User: A tryptophan sits in a loop of my target, a DUF192 domain-containing protein from Heliorestis, with an 88-residue minibinder modelled against it.

The target sequence: MLLCLIAVAFFFLNNHSESKKTIEEIEKIIIEIETKDGEVIPLQVELADTPEKQKLGLMGRDSLSYNEGMLFVFQQDRVEGFWMKNTKIALSIAFIDSSGTFLDIQDMDPCYDVSCPTYWPDQPYRYALEVNQGWFRDQRVEEGDKLLRVP

The starting binder: MLEVLSQKETPAGLNMVVYDPDLDPDDDDAVAAVTLDLDTDEITPSELLGGGASDAESDDALSPDDIEVVSLRRLPDGNFDVALRRRR

Modelled complex:
Amino acid sequence: MLLCLIAVAFFFLNNHSESKKTIEEIEKIIIEIETKDGEVIPLQVELADTPEKQKLGLMGRDSLSYNEGMLFVFQQDRVEGFWMKNTKIALSIAFIDSSGTFLDIQDMDPCYDVSCPTYWPDQPYRYALEVNQGWFRDQRVEEGDKLLRVP
Amino acid sequence: MLEVLSQKETPAGLNMVVYDPDLDPDDDDAVAAVTLDLDTDEITPSELLGGGASDAESDDALSPDDIEVVSLRRLPDGNFDVALRRRR
């Protein structure tokens, strides 16, 4: 009887550990961007839809696949800037309003110092999209383009 | 004196990133994001996104509550000359 109780406890502990790993998996979705020329460009993104994810961003990542990004989703309009401290990947950011309109696009460089620059929005925004630096240019995504079906 | 690393005027006030040079420059605790109300000189907490800031674990960390405006002047280029110190 004692060995059965020990086996049950061991099984419970192992299952609990696997559940934690599953809970920590990052959700990825496909978003679509409509350019001024009417082209619709799909992009796979991780969602940064919690304060913790939004502060973390892509910090510490060694790489980001060329056709992947991170979409920051806020519950109200924001004016805060983005910081690249401890971010190893050269990124571009698009600030996007509540209607899905791309407001401005900035390139952001890797940085490891407290004196890292802050990348400020020109206008209040509801979403921010981070991609590999150069991706917006390669896809011809510009200010005034549209994020379709905003989350 | 605290250092103003960056500033941006918004409808809510002057957003700033502030650094305490007496703290470890490699420590996120040395930096605070704040908003200055241009009418009242009140400092309130703000955020930096996309990279870690303000994960302070010590009493020595720079807190928005510890920041005092010493002087404030709008420059001809539209930026502000802001002098800040830590209350202590």

How do they meet?

Expert: Every structure and effect described here is a prediction, and none rests on a binding measurement. That tryptophan is target W83. Binder V31 and L48 lie against it, while the binder loop from L49 to G51 forms backbone hydrogen bonds with target Q54, K55, G81 and W83. The binder's first two strands cover target V79, V114 and W120.

User: What does L48Q do in that binder loop?

Expert: It is predicted to weaken binding greatly. Leucine rests on target W83, whereas with glutamine the binder has no reliable placement. A polar amide is probably a poor replacement for hydrocarbon against the indole ring.

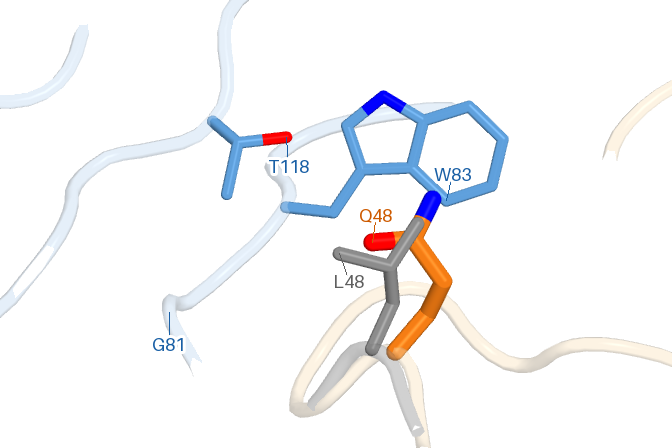
L48Q near target G81, W83 and T118, with the old side chain gray, the new one orange and target residues blue. Throughout, dashed lines are the polar contacts of just the one model drawn; only those that persist from model to model count as bonds in the text.

User: And L5A, in the first strand?

Expert: It scores below the starting design. Leucine reaches target V114, but the shorter alanine makes no lasting contact, which suggests that this small hydrophobic patch is worth covering.

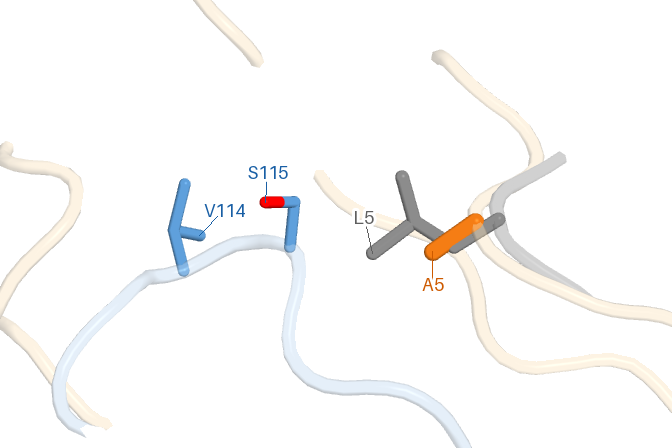
L5A beside target V114 and S115.

User: What about S6V, next door?

Expert: Predicted affinity decreases sharply. Serine lies against target W120 and hydrogen-bonds to it. Valine has no hydroxyl and adds a branch close to the backbone; either could matter, but the new complex is too uncertain to tell.

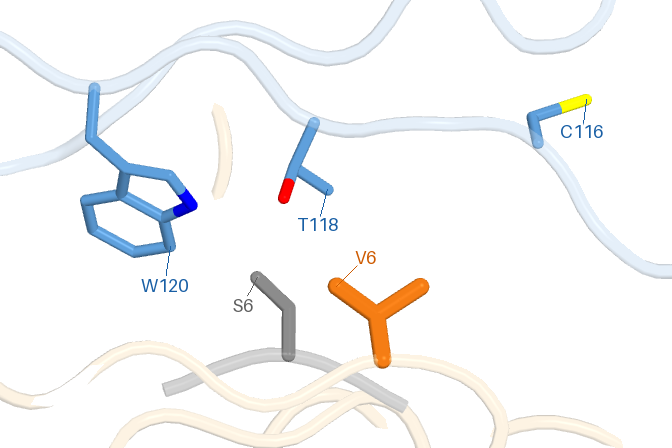
S6V with target C116, T118 and W120.

User: Back in the loop, how does L49R fare?

Expert: It ranks far worse than the start. Leucine nestles among target Q54, F74, E80 and F82, and with arginine no dependable binding mode emerges. Burying a charge beside those phenylalanines is probably costly.

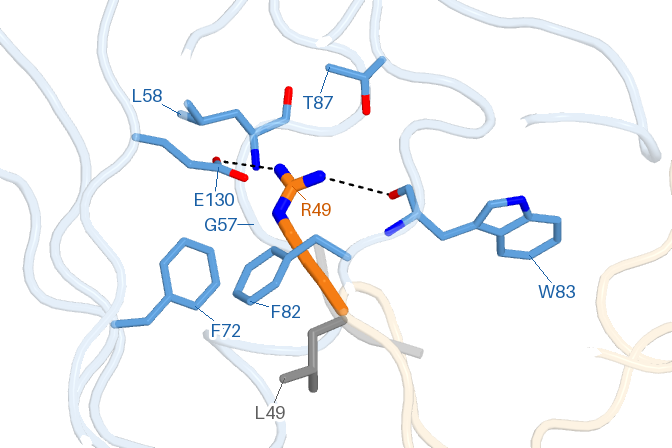
L49R with target L58, F72, F82 and W83.

User: And L49Y at the same position?

Expert: This is predicted to strengthen binding, and it becomes the best design so far. Tyrosine keeps leucine's neighbours and its backbone bonds to target G81 and W83, and adds a hydrogen bond to target R78. Its ring plausibly suits the aromatic pocket while its hydroxyl meets the polar rim. The gain comes even though salt bridges from binder D28 to target K85 and binder E47 to target R78 disappear.

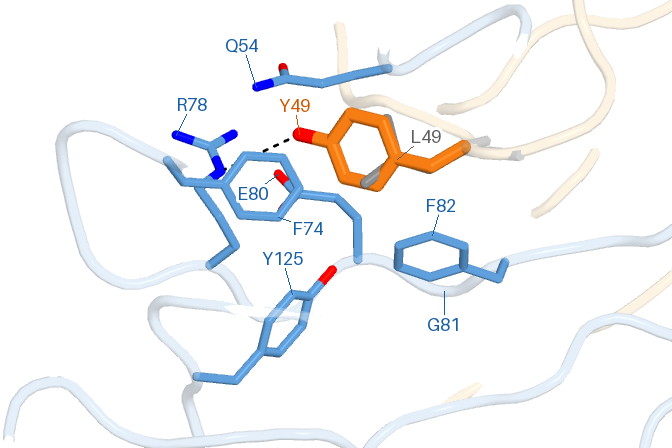
L49Y among target Q54, F74, R78, E80 and F82.

User: With Y49 carried forward, what does V31F do?

Expert: It is predicted to be neutral, so valine stays. This third-strand position already touches target W83. Phenylalanine also reaches target K85, but the extra surface brings no apparent benefit.

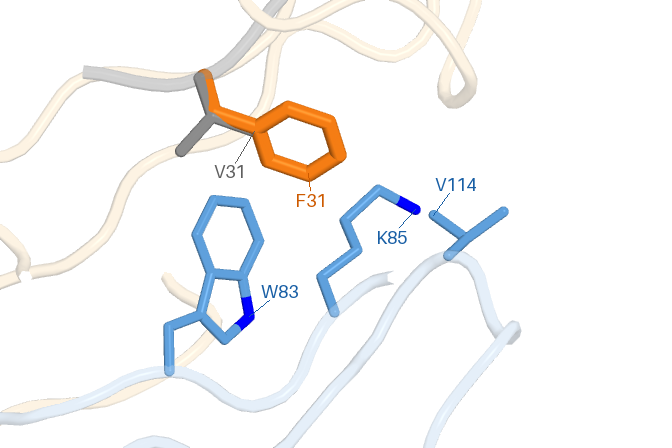
V31F beside target W83, K85 and V114.

User: What about G51A+A53V in the loop?

Expert: The pair ranks about level with the best design so far and is not kept. A51 retains glycine's backbone bond to target K55 and adds contact with target M84 and K85. V53, like the alanine before it, only grazes the target.

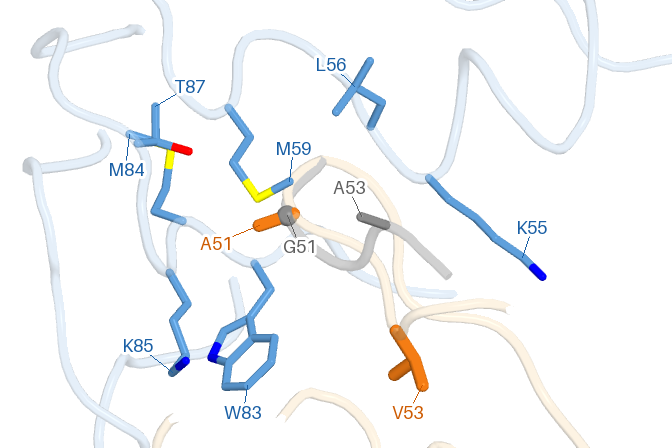
G51A+A53V near target K55, M59, M84 and K85.

User: And L48Y+G51A?

Expert: That combination ranks worse. Binder position 48 keeps target W83 but trades F82 for K55, while A51 leans on target W83 and K85. Since G51A was tolerated in the previous pair, tyrosine is the likelier cause, although neither substitution is tested alone.

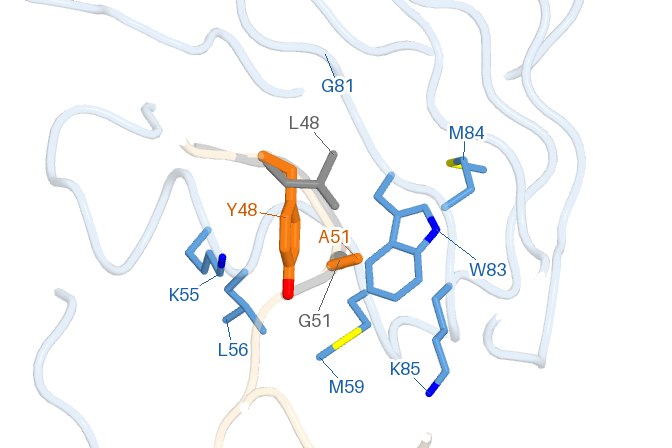
L48Y+G51A with target K55, W83 and K85.

User: How does G52L compare?

Expert: Predicted affinity is essentially unchanged, and glycine stays. The backbone bond to target K55 persists, and leucine adds packing against target K55 and W83. There seems to be room for a side chain at this loop position, but little reward.

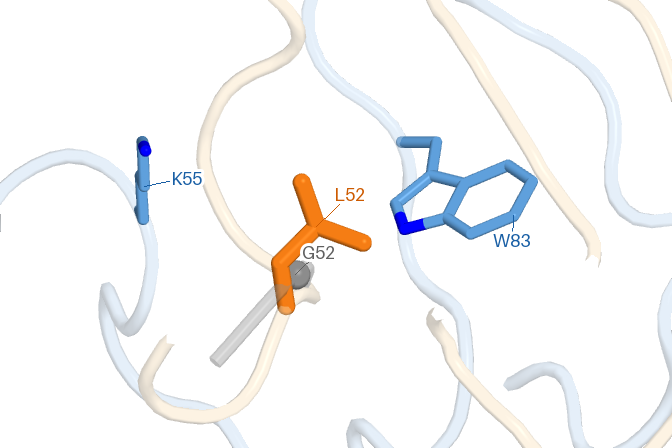
G52L beside target K55 and W83.

User: What happens with L48Q now that Y49 is present?

Expert: It scores below the best design so far. Glutamine still touches target W83 and hydrogen-bonds to target T118, but loses leucine's contact with target F82. The new polar bond apparently fails to repay the lost hydrophobic packing.

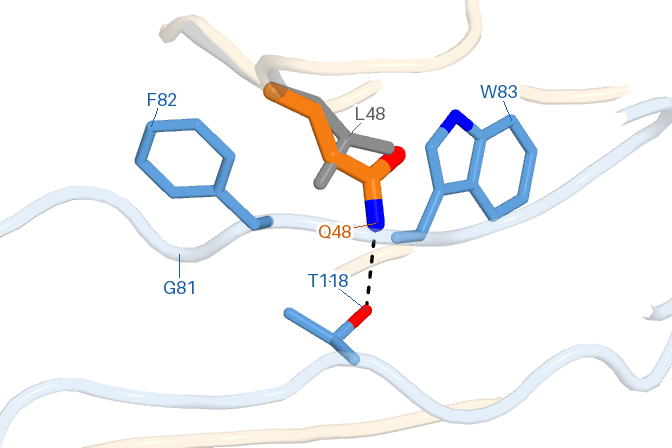
L48Q among target F82, W83 and T118.

User: And P25A, in another binder loop?

Expert: It is predicted to be neutral and is not adopted. Proline touches target V114 and its backbone hydrogen-bonds to target K85, whereas alanine merely brushes both. Those contacts therefore look dispensable.

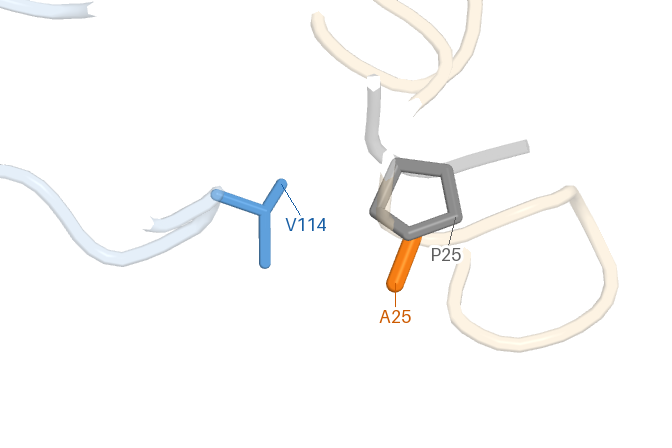
P25A near target V114.

User: What does S6F do on the first strand?

Expert: It is predicted to be strongly deleterious. Phenylalanine spreads over target P117, T118 and W120 but gives up serine's hydrogen bond. Other contacts shift too, with binder V17 moving from target W120 to W83. Together with S6V, this suggests that the position needs a small hydrogen-bonding side chain.

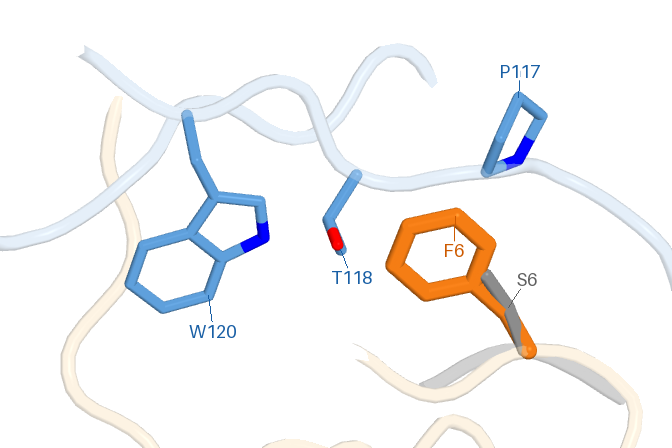
S6F near target P117, T118 and W120, with the old binder overlaid on the new pose.

User: How about A53L?

Expert: Predicted affinity increases, and L53 joins Y49 in the best design so far. Alanine hardly reaches target K55 and M59, while leucine settles against target W83, probably giving the indole more hydrophobic cover. The backbone bond of binder G51 also switches from target K55 to W83.

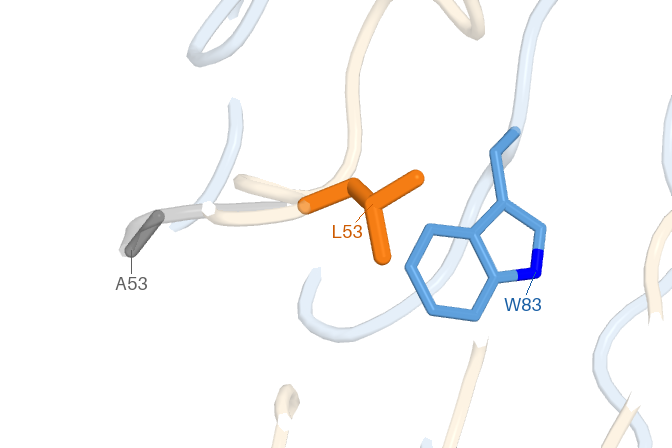
A53L beside target W83, with the old binder overlaid on the new pose.

User: What comes of A12E+V31H on that design?

Expert: The pair scores above it, and both are carried forward. Loop residue E12 touches target V79, where alanine had no stable contact, although it sits near the like charge of target E80. H31 keeps valine's contact with target W83, adds K85 and hydrogen-bonds to the backbone of target V114. Binder G51 also gains a bond to target N86. Histidine offers a polar interaction that phenylalanine could not, but the trial does not show which substitution earns the gain.

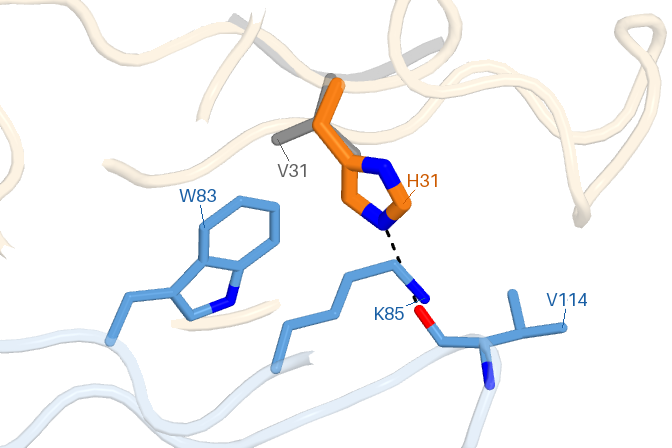
V31H among target W83, K85 and V114.

User: And Q7N+E12Q?

Expert: It ranks about the same, so neither is kept. Binder position 7 only skims target W120 with either side chain. Q12 stays on target V79 and replaces the like-charge pairing with a hydrogen bond to target E80. That looks favorable, and the contacts do not explain why no gain follows.

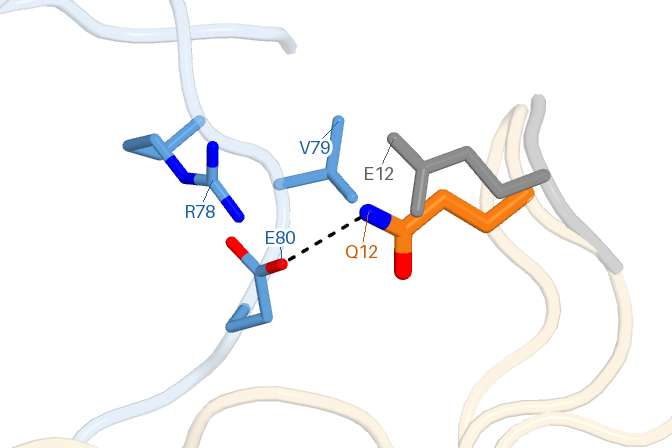
E12Q near target R78, V79 and E80.

User: What does Y49K do?

Expert: It is predicted to weaken binding severely. Tyrosine fills the pocket at target F74 and F82 and bonds to target R78; with lysine, the binder cannot be placed with any certainty. As with L49R, a positive charge seems ill suited to an aromatic pocket edged by arginine.

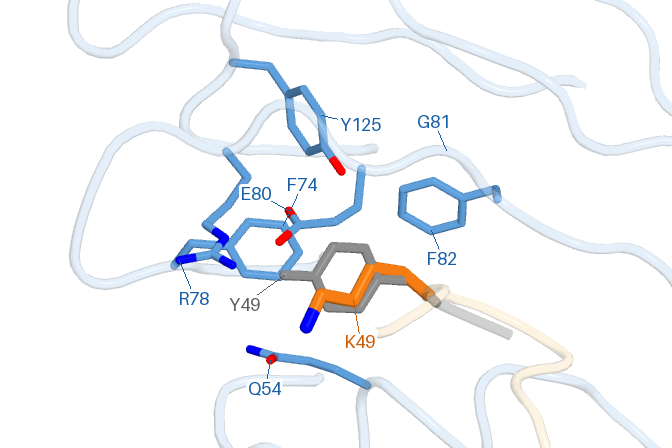
Y49K among target F74, R78, E80 and F82.

User: And G50I, just after it?

Expert: That ranks far worse. Glycine's backbone hydrogen-bonds to target Q54 and K55, and isoleucine leaves no trustworthy model of the complex. A branched side chain may block this close approach to the target helix, or disfavor a loop shape that glycine allows.

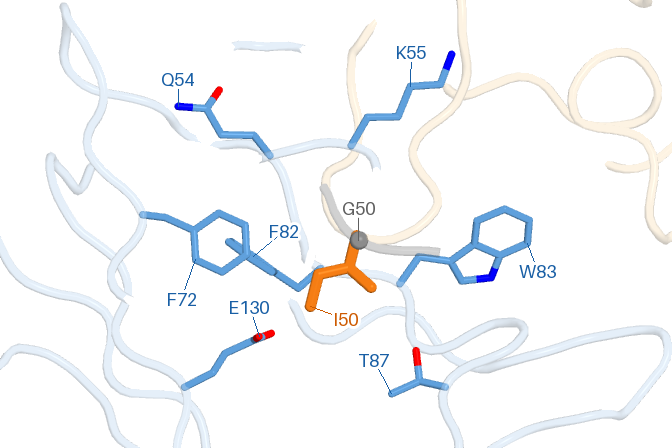
G50I with target Q54, K55, F82 and W83.

User: How does Y49R+L53F fare?

Expert: Predicted affinity decreases steeply. R49 keeps the backbone bonds and touches target F74 and F82, but puts a positive charge near target R78, where tyrosine made a hydrogen bond. F53 lies on target W83 as leucine did. Earlier trials at position 49 point to arginine as the cause, though a cost from F53 cannot be excluded.

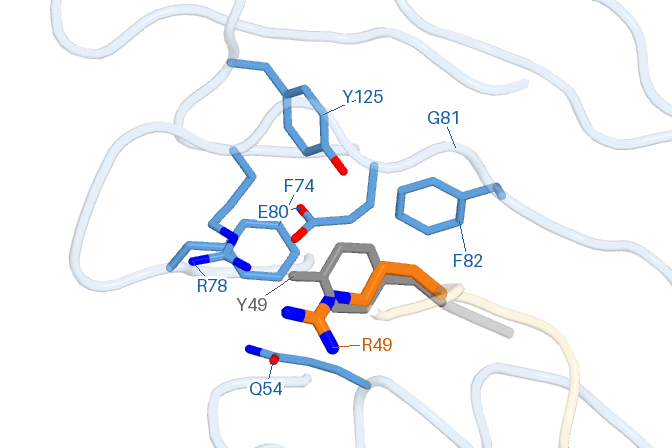
Y49R among target F74, R78 and F82.

User: What about L48K?

Expert: It scores far below the best design so far. Lysine still touches target W83, but binder G51 loses its bonds to target W83 and N86, bonding to K55 instead, and binder E12 leaves target V79. A charged residue here may unsettle the way the loop sits.

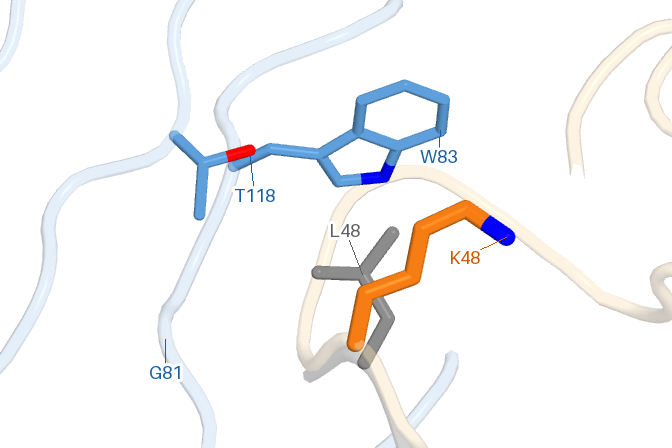
L48K near target G81, W83 and T118.

User: Which design comes out best overall?

Expert: The one carrying A12E+V31H+L49Y+A53L, which ranks far better than the start and has a confidently predicted interface.

Its sequence: MLEVLSQKETPEGLNMVVYDPDLDPDDDDAHAAVTLDLDTDEITPSELYGGGLSDAESDDALSPDDIEVVSLRRLPDGNFDVALRRRR

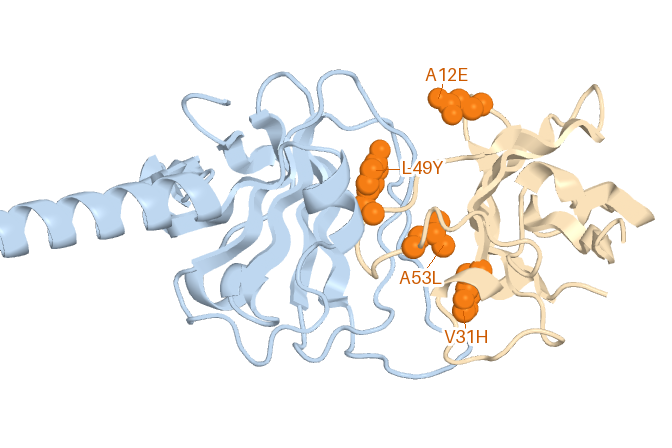
The final complex, with the target pale blue, the binder pale orange and the side chains of A12E+V31H+L49Y+A53L as orange spheres.

User: So what does this target want from a binder?

Expert: The predictions favor a loop that hydrogen-bonds through its backbone to target Q54, K55, G81 and W83, with glycine at binder position 50. At binder position 49 they favor tyrosine, which fits against target F74 and F82 and reaches R78. Around target W83, they prefer leucine at binder positions 48 and 53. Binder H31 and E12 are supported as a pair. On the first strand, they favor a small serine at position 6 bonding to target W120, and leucine over alanine at position 5.

They argue against positive charge at binder positions 48 and 49, glutamine and possibly tyrosine at 48, hydrophobic replacements at 6, and bulk at 50. Extra contact alone, as with V31F or G52L, brings no predicted gain.